# A nanobody against a PadR-family regulator

A tryptophan, the only one in the target, marks this binding site, together with an arginine-rich loop and a neighbouring helical surface. The target is a transcription regulator PadR N-terminal domain-containing protein from Actinomycetes, and the binder is a 117-residue nanobody. Every structure and outcome here reflects a computed view of the interface, and none comes from a laboratory measurement.

Target sequence: MRRRPDTLLHIEVSILAAGVDLRREGATTFYGFSIAKEIREREGARRLTAHGTLYKALDRMERAGLLASCWEDPLVAARERRPRRRLYEVTSAGEQALAKAQAERPRSTPRPAEGLAGL

Starting nanobody: QWQLVESGGGLVQAGGSLRLSCTASGFDVSDYDMGWYRQTAGNEREWVAFIYYGGSTDYADSVKGRFTISRDNAKNTVYLQMNSLKPEDTAVYYCAAYSVFTPTLSWGQGTPVTVSS

This is the structural model for those sequences.
């Protein structure tokens, strides 16, 4: 383990924040393209690095219990004539880790009325 | 520049076997989801097999049990082993790579496969 166990990397914070936002928008799960798209919309393209870096982060976060995953229903993928997606969901531990990281990082760019408070 | 080059296609009798190769340059196949698609004249390209970043695989129902996708990271190459070939497997086969930075798959030129009865 190369990194401190309870410190989130910036990409991991971005994944958790984007995953929570997608859930609030009605998407209970996400997959690689959908989370990358959401991060890009929230934080700009510079926050995404290589494709493999995103998947390595997803794998690490699942092993750490911050995400859970399962395969998409094969009937859905077959109907759309494409490979199955690996679907991810932010866990309660992931939400707690995100809240802790956000409390410890006051320098983040403000997210004004577009957040939940902007209802 | 990303490039994908397919090879190994040809003419084979029904019941035969063929191995397709896809060699990548400009990126490592181990870092991406990779797949095989095929296209017959007058039809849309259809998915055949997929190997995910983590090494799991998935197959279209029509080829399940007959085709095997694999990759060799040292050669930067993805393979499609096609066994028990049928005339309906006749198509141009394309290798593809998925990137989250583009909304579409990146494709090679294709390699034609003809299965004679």
């Amino acid at each position: 383990m190369r990194r401190r166990p309870d410190t989130l990397l910036h990409i991991e914070v971005s994944i958790l924040a984007a995953g929570v936002d997608l859930r609030r928008e009605g998407a209970t799960t996400f997959y690689g393209f959908s989370i990358a798209k959401e991060i890009r919309e929230r934080e700009g393209a510079r926050r995404l690095t290589a494709h493999g870096t995103l998947y390595k982060a997803l794998d690490r976060m699942e092993r750490a219990g911050l995400l859970a995953s399962c395969w998409e229903d094969p009937l859905v993928a077959a109907r759309e004539r494409r490979p199955r997606r690996r679907l991810y969901e932010v866990t309660s531990a992931g939400e707690q880790a995100l809240a802790k990281a956000q409390a410890e990082r006051p320098r983040s760019t403000p997210r004004p009325a577009e957040g939940l408070a902007g209802l | 520049q990303w490039q994908l080059v397919e090879s190994g296609g040809g003419l084979v009798q029904a019941g035969g076997s063929l191995r397709l190769s896809c060699t990548a340059s400009g990126f490592d196949v181990s870092d991406y989801d990779m797949g095989w698609y095929r296209q017959t004249a007058g039809n849309e390209r259809e998915w055949v097999a997929f190997i995910y970043y983590g090494g799991s695989t998935d197959y279209a129902d029509s080829v399940k049990g007959r085709f095997t996708i694999s990759r060799d990271n040292a050669k930067n190459t993805v393979y499609l082993q096609m066994n028990s070939l049928k005339p309906e497997d006749t198509a141009v086969y394309y290798c593809a790579a998925y990137s989250v930075f583009t909304p579409t798959l990146s494709w090679g030129q294709g390699t034609p496969v003809t299965v004679s009865s």

Residues are numbered sequentially along each chain, without an antibody numbering scheme. Each round makes one change to the working design, the best nanobody so far, and compares the two.

## CDR2 at the target's strand and loop

Q: Is p.Asp58Glu worth making in the binder?

A: Probably not; binding is predicted to fall. The binder's Asp58 lies against target Arg84, forming a salt bridge with it and a hydrogen bond to its backbone. Glutamate keeps the charge but is one carbon longer, which may fit poorly here. The variant has no reliable pose in which to check this.

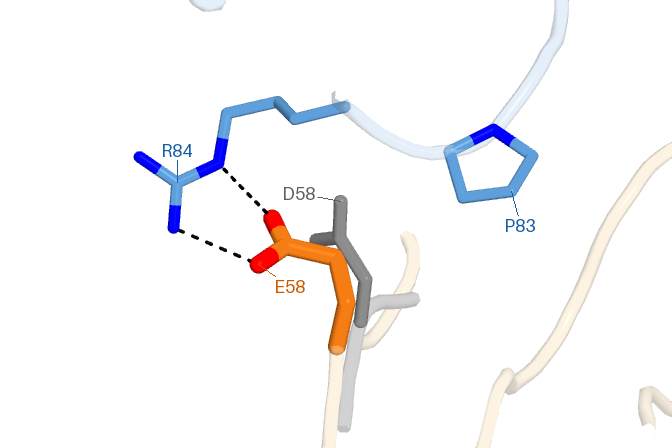
The change p.Asp58Glu beside target Pro83 and Arg84, with the old side chain gray, the new one orange and target residues blue. These views use one predicted model apiece and draw its polar contacts as dashes; the text goes by what most predictions agree on, which may be fewer bonds.

Q: Does p.Tyr52Ile make the binder stick better?

A: No, predicted binding is far worse. The binder's Tyr52 rests against target Trp71, Pro83 and Arg84 and hydrogen-bonds to the Arg84 backbone. The new contacts are uncertain, but isoleucine has neither a flat ring nor a hydroxyl, so it probably cannot fill either role.

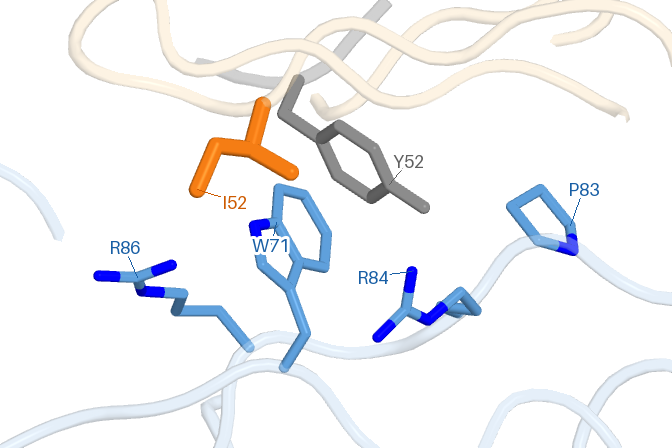
The change p.Tyr52Ile with target Trp71, Pro83, Arg84 and Arg86.

Q: Is complex formation favoured or disfavoured by p.Asp58Thr?

A: Disfavoured, according to the prediction. Threonine cannot reproduce aspartate's salt bridge to target Arg84, and it branches close to the backbone. Since glutamate also does worse despite its charge, shape may matter more than charge here, though no dependable structure confirms it.

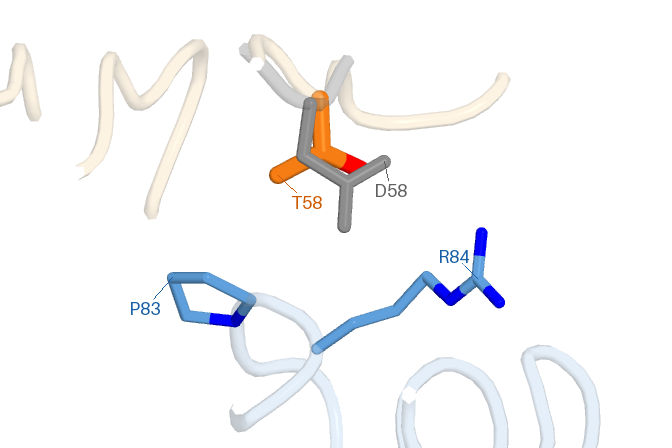
The change p.Asp58Thr with target Pro83 and Arg84.

Q: In which direction does p.Tyr52Asp shift affinity?

A: Downward; a large drop is predicted. Aspartate can accept hydrogen bonds, but offers little of the surface that tyrosine lays against target Trp71 and Pro83. The variant cannot be placed with confidence, so lost packing remains an inference.

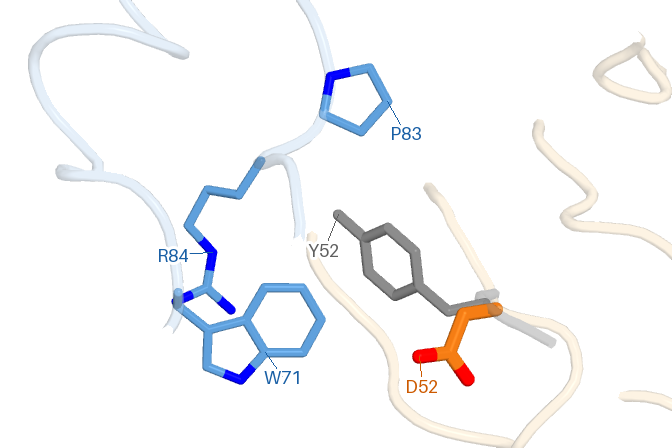
The change p.Tyr52Asp, laid onto the working design's pose, with target Trp71, Pro83 and Arg84.

Q: Would p.Tyr52Leu be worthwhile?

A: Probably not; binding is predicted to fall steeply. Leucine is hydrophobic, yet it finds no clear placement where tyrosine meets target Trp71. Together, the three replacements suggest a need for the aromatic ring, its hydroxyl or both.

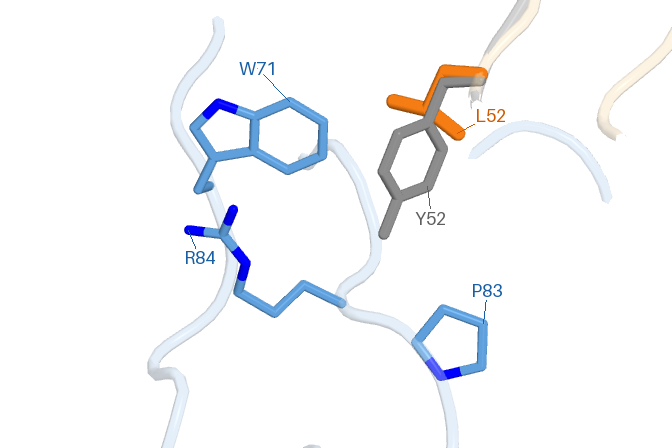
The change p.Tyr52Leu, laid onto the working design's pose, with target Trp71, Pro83 and Arg84.

Q: Does p.Phe50Leu improve the binder's hold?

A: No, modelled binding becomes much weaker. The binder's Phe50 sits against target Pro83, and aromatic faces generally pair well with proline rings. The smaller, branched leucine may cover that ring poorly, although its position is unresolved. The starting nanobody remains the working design.

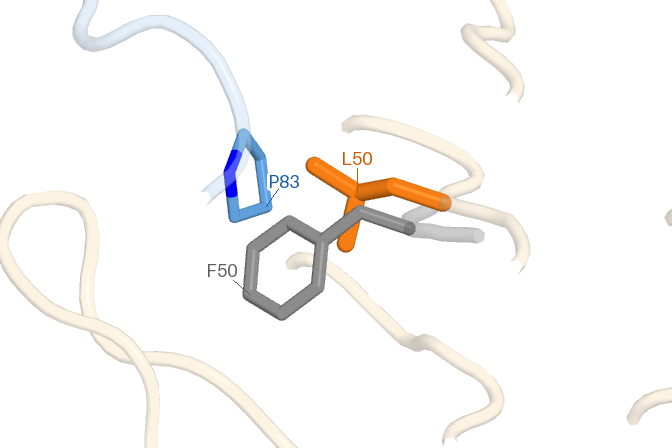
The change p.Phe50Leu with target Pro83.

## CDR3 around target His51

Q: Does p.Ser99Asp favour or disfavour the complex?

A: It is predicted to favour it, and the change joins the working design. Serine and aspartate both only graze target His51. The difference appears nearby, where the binder's Phe101 gains contact with target Ala36 and a backbone hydrogen bond to target Arg40. Aspartate may therefore help indirectly, by adjusting how CDR3 sits.

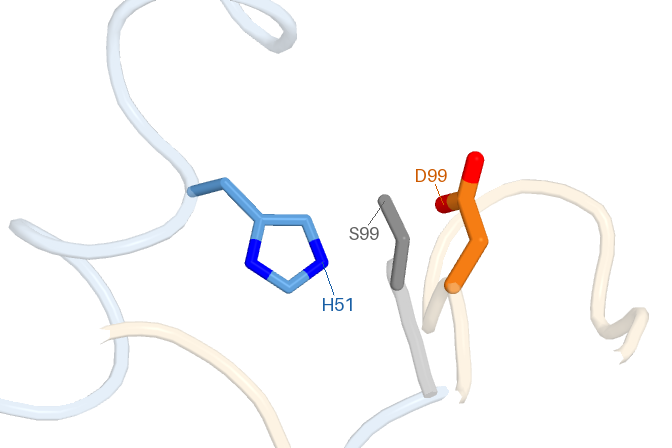
The change p.Ser99Asp with target His51.

Q: Which way does p.Phe101Leu move affinity?

A: Upward; affinity is expected to rise, and the change is kept. Phenylalanine touches target Ala36, Leu48 and His51, whereas leucine settles against Leu48 and Ala50. The backbone hydrogen bond to target Arg40 survives, while the binder's Asp31 loses contact with target Gly52. A smaller aliphatic side chain may simply suit this nonpolar patch better.

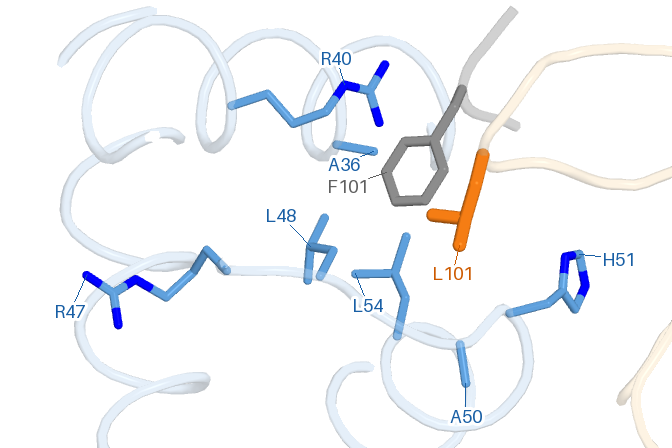
The change p.Phe101Leu with target residues including Ala36, Arg40, Leu48, Ala50 and His51.

## Nonpolar contacts in CDR2 and CDR3

Q: Is there a case for p.Phe50Thr?

A: Probably not; a large loss of binding is predicted. A small polar side chain replaces the ring that covers target Pro83. No trustworthy pose emerges, but the result fits a need for broad nonpolar surface at this position.

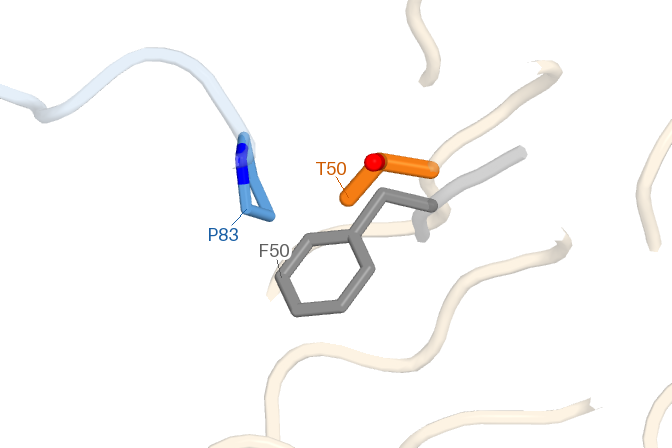
The change p.Phe50Thr with target Pro83.

Q: Does the binder stick better with p.Val100Gly?

A: No, predicted binding is worse. The binder's Val100 nestles among target Gly32, Phe33, His51 and Tyr55, and its backbone hydrogen-bonds to His51. Glycine only brushes this surface and loses that bond, probably leaving a gap and a looser loop. New contacts elsewhere, including a salt bridge from binder Asp31 to target Lys56, do not make up the difference.

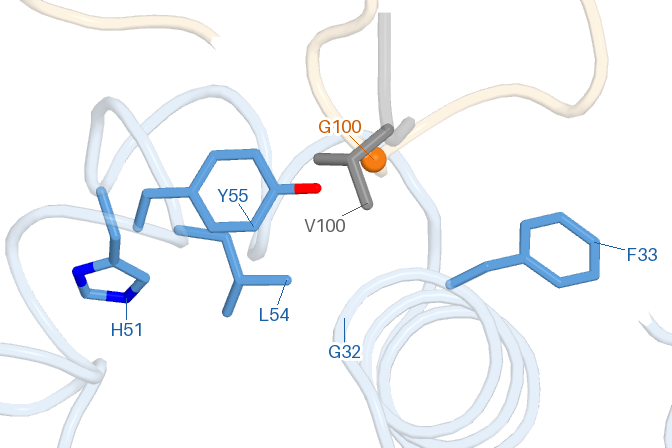
The change p.Val100Gly with target Gly32, Phe33, His51, Leu54 and Tyr55.

Q: Is complex formation helped or hindered by p.Phe50Met?

A: Hindered, in the prediction. Methionine still reaches target Pro83, though the binder's Val100 loses contact with target Tyr55. Its long nonpolar chain may partly stand in for the ring, which would explain a milder penalty than with leucine or threonine. Phenylalanine stays.

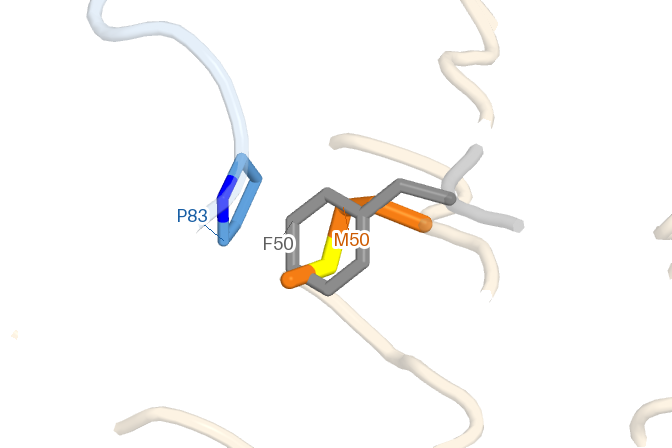
The change p.Phe50Met with target Pro83.

## CDR3 against the target's helices

Q: In which direction does p.Pro103Asp shift affinity?

A: Upward; a large rise is predicted, and the change enters the working design. Proline and aspartate both lie against target Phe33. The binder's Val100 trades target Phe33 for Leu54, while binder Tyr52 and Leu101 lose contact with target Pro83 and Ala50, respectively. These shifts do not explain so large a gain. Negative charge may suit this arginine-rich target, but no new salt bridge appears.

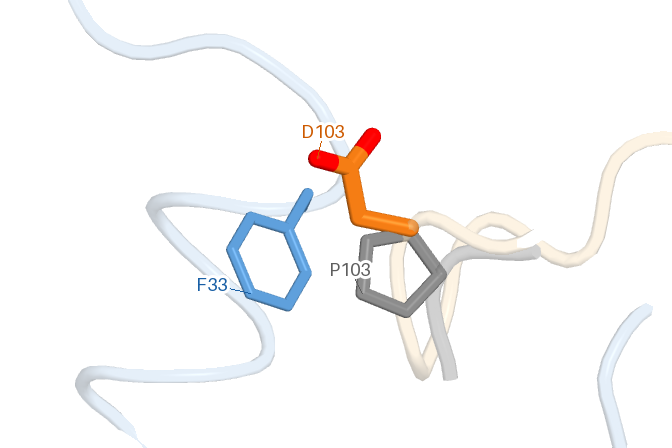
The change p.Pro103Asp with target Phe33.

Q: Is p.Asp103Met worth making?

A: Probably not; binding is predicted to fall sharply. Methionine keeps the contact with target Phe33, and the binder's Tyr52 even adds packing against target Pro83 and Arg84. This suggests that aspartate's value lies in its charge or compact polar shape, beyond merely replacing proline.

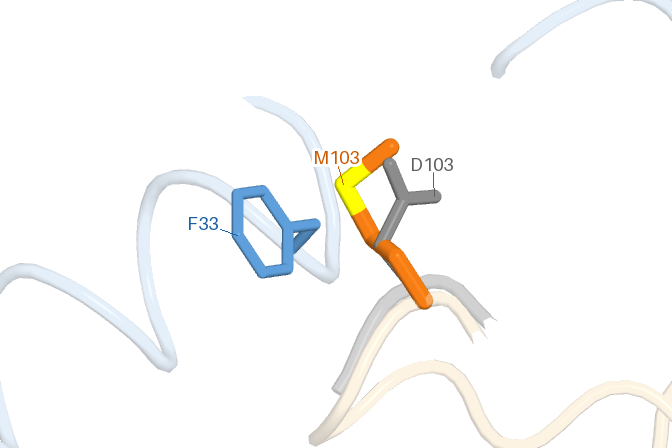
The change p.Asp103Met with target Phe33.

Q: Does p.Asp103Trp tighten the binder's grip?

A: No, computed binding is far worse. Tryptophan also meets target Phe33, and binder Tyr52 again adds target Pro83 and Arg84. The binder's Val100 moves from target Leu54 back to Phe33, and binder Tyr98 loses its backbone hydrogen bond to target His51. Hydrophobic bulk appears to be a poor substitute for the small acid, which is retained.

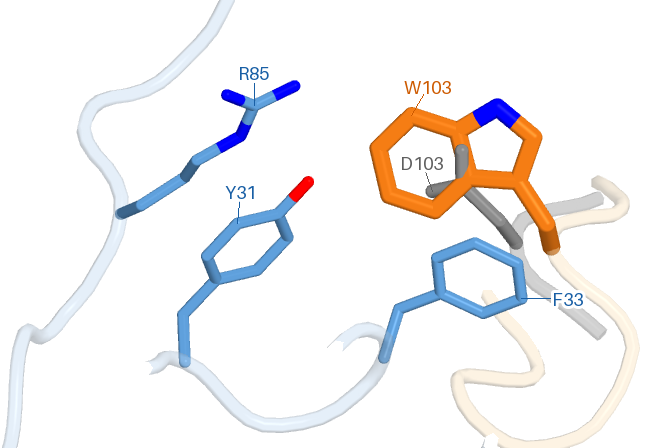
The change p.Asp103Trp with target Tyr31, Phe33 and Arg85.

Q: Is the complex favoured or disfavoured by p.Val100Tyr?

A: Disfavoured, as modelled. Tyrosine keeps valine's contacts with target Leu54 and Tyr55 and hydrogen-bonds to the Leu54 backbone, but gives up Gly32 and His51. Backbone hydrogen bonds to target His51 disappear from binder positions 31, 98 and 100. The large ring probably displaces the loops, outweighing gains such as a salt bridge from binder Asp31 to target Lys56.

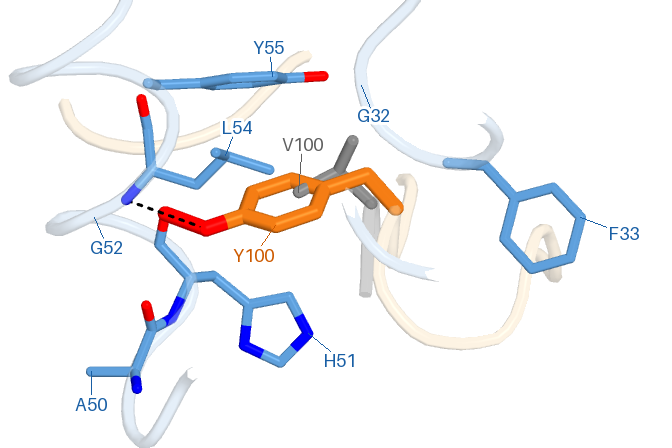
The change p.Val100Tyr with target residues including Gly32, His51, Leu54 and Tyr55.

## CDR2 beside target Arg84

Q: Which way does p.Asp58Gly move affinity?

A: Neither way; predicted affinity is about the same, and the working design keeps aspartate. Glycine makes no lasting target contact, giving up the salt bridge, hydrogen bond and packing with target Arg84. Those contacts thus seem dispensable in this design. Glutamate and threonine may suffer from awkward fit instead, although they are tested without the CDR3 changes.

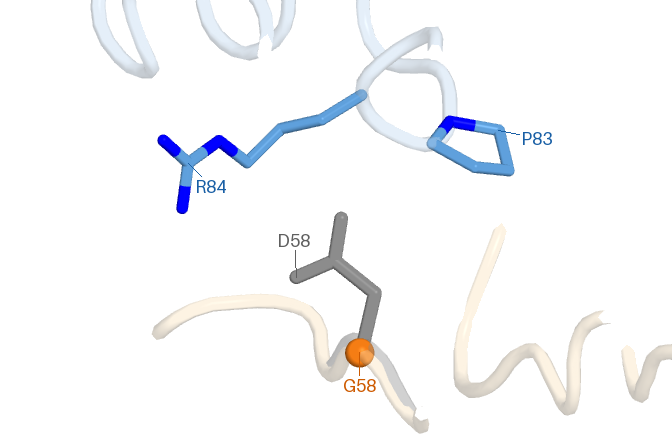
The change p.Asp58Gly with target Pro83 and Arg84.

## The whole interface

The best design in the series carries p.Ser99Asp/p.Phe101Leu/p.Pro103Asp and is predicted to bind far better than the starting nanobody.

Final sequence: QWQLVESGGGLVQAGGSLRLSCTASGFDVSDYDMGWYRQTAGNEREWVAFIYYGGSTDYADSVKGRFTISRDNAKNTVYLQMNSLKPEDTAVYYCAAYDVLTDTLSWGQGTPVTVSS

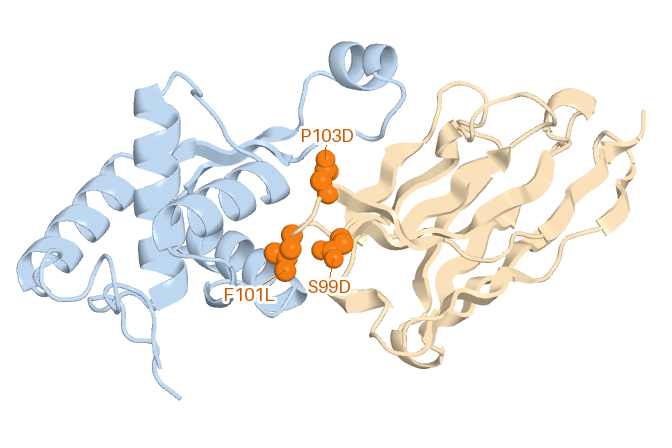
The final complex, with the target pale blue, the binder pale orange and side chains that differ from the start as orange spheres.

At the target's strand and loop, the predictions favour aromatic binder residues: Phe50 against target Pro83, and Tyr52 against target Trp71 and the Arg84 backbone. Every non-aromatic replacement tried at these positions does worse. Binder position 58 accepts aspartate or, in the final background, glycine, while glutamate and threonine are disfavoured.

On the helical surface, the predictions favour moderately sized nonpolar side chains, with binder Val100 against target His51, Leu54 and Tyr55, and binder Leu101 against target Leu48. Hydrogen bonds from the binder's backbone to target His51 and Arg40 accompany this packing. Aspartate is preferred at binder position 99 and especially at 103. The modelled results argue against removing the side chain at 100, enlarging it to tyrosine, or putting a large hydrophobic residue at 103, even when such changes add contacts elsewhere.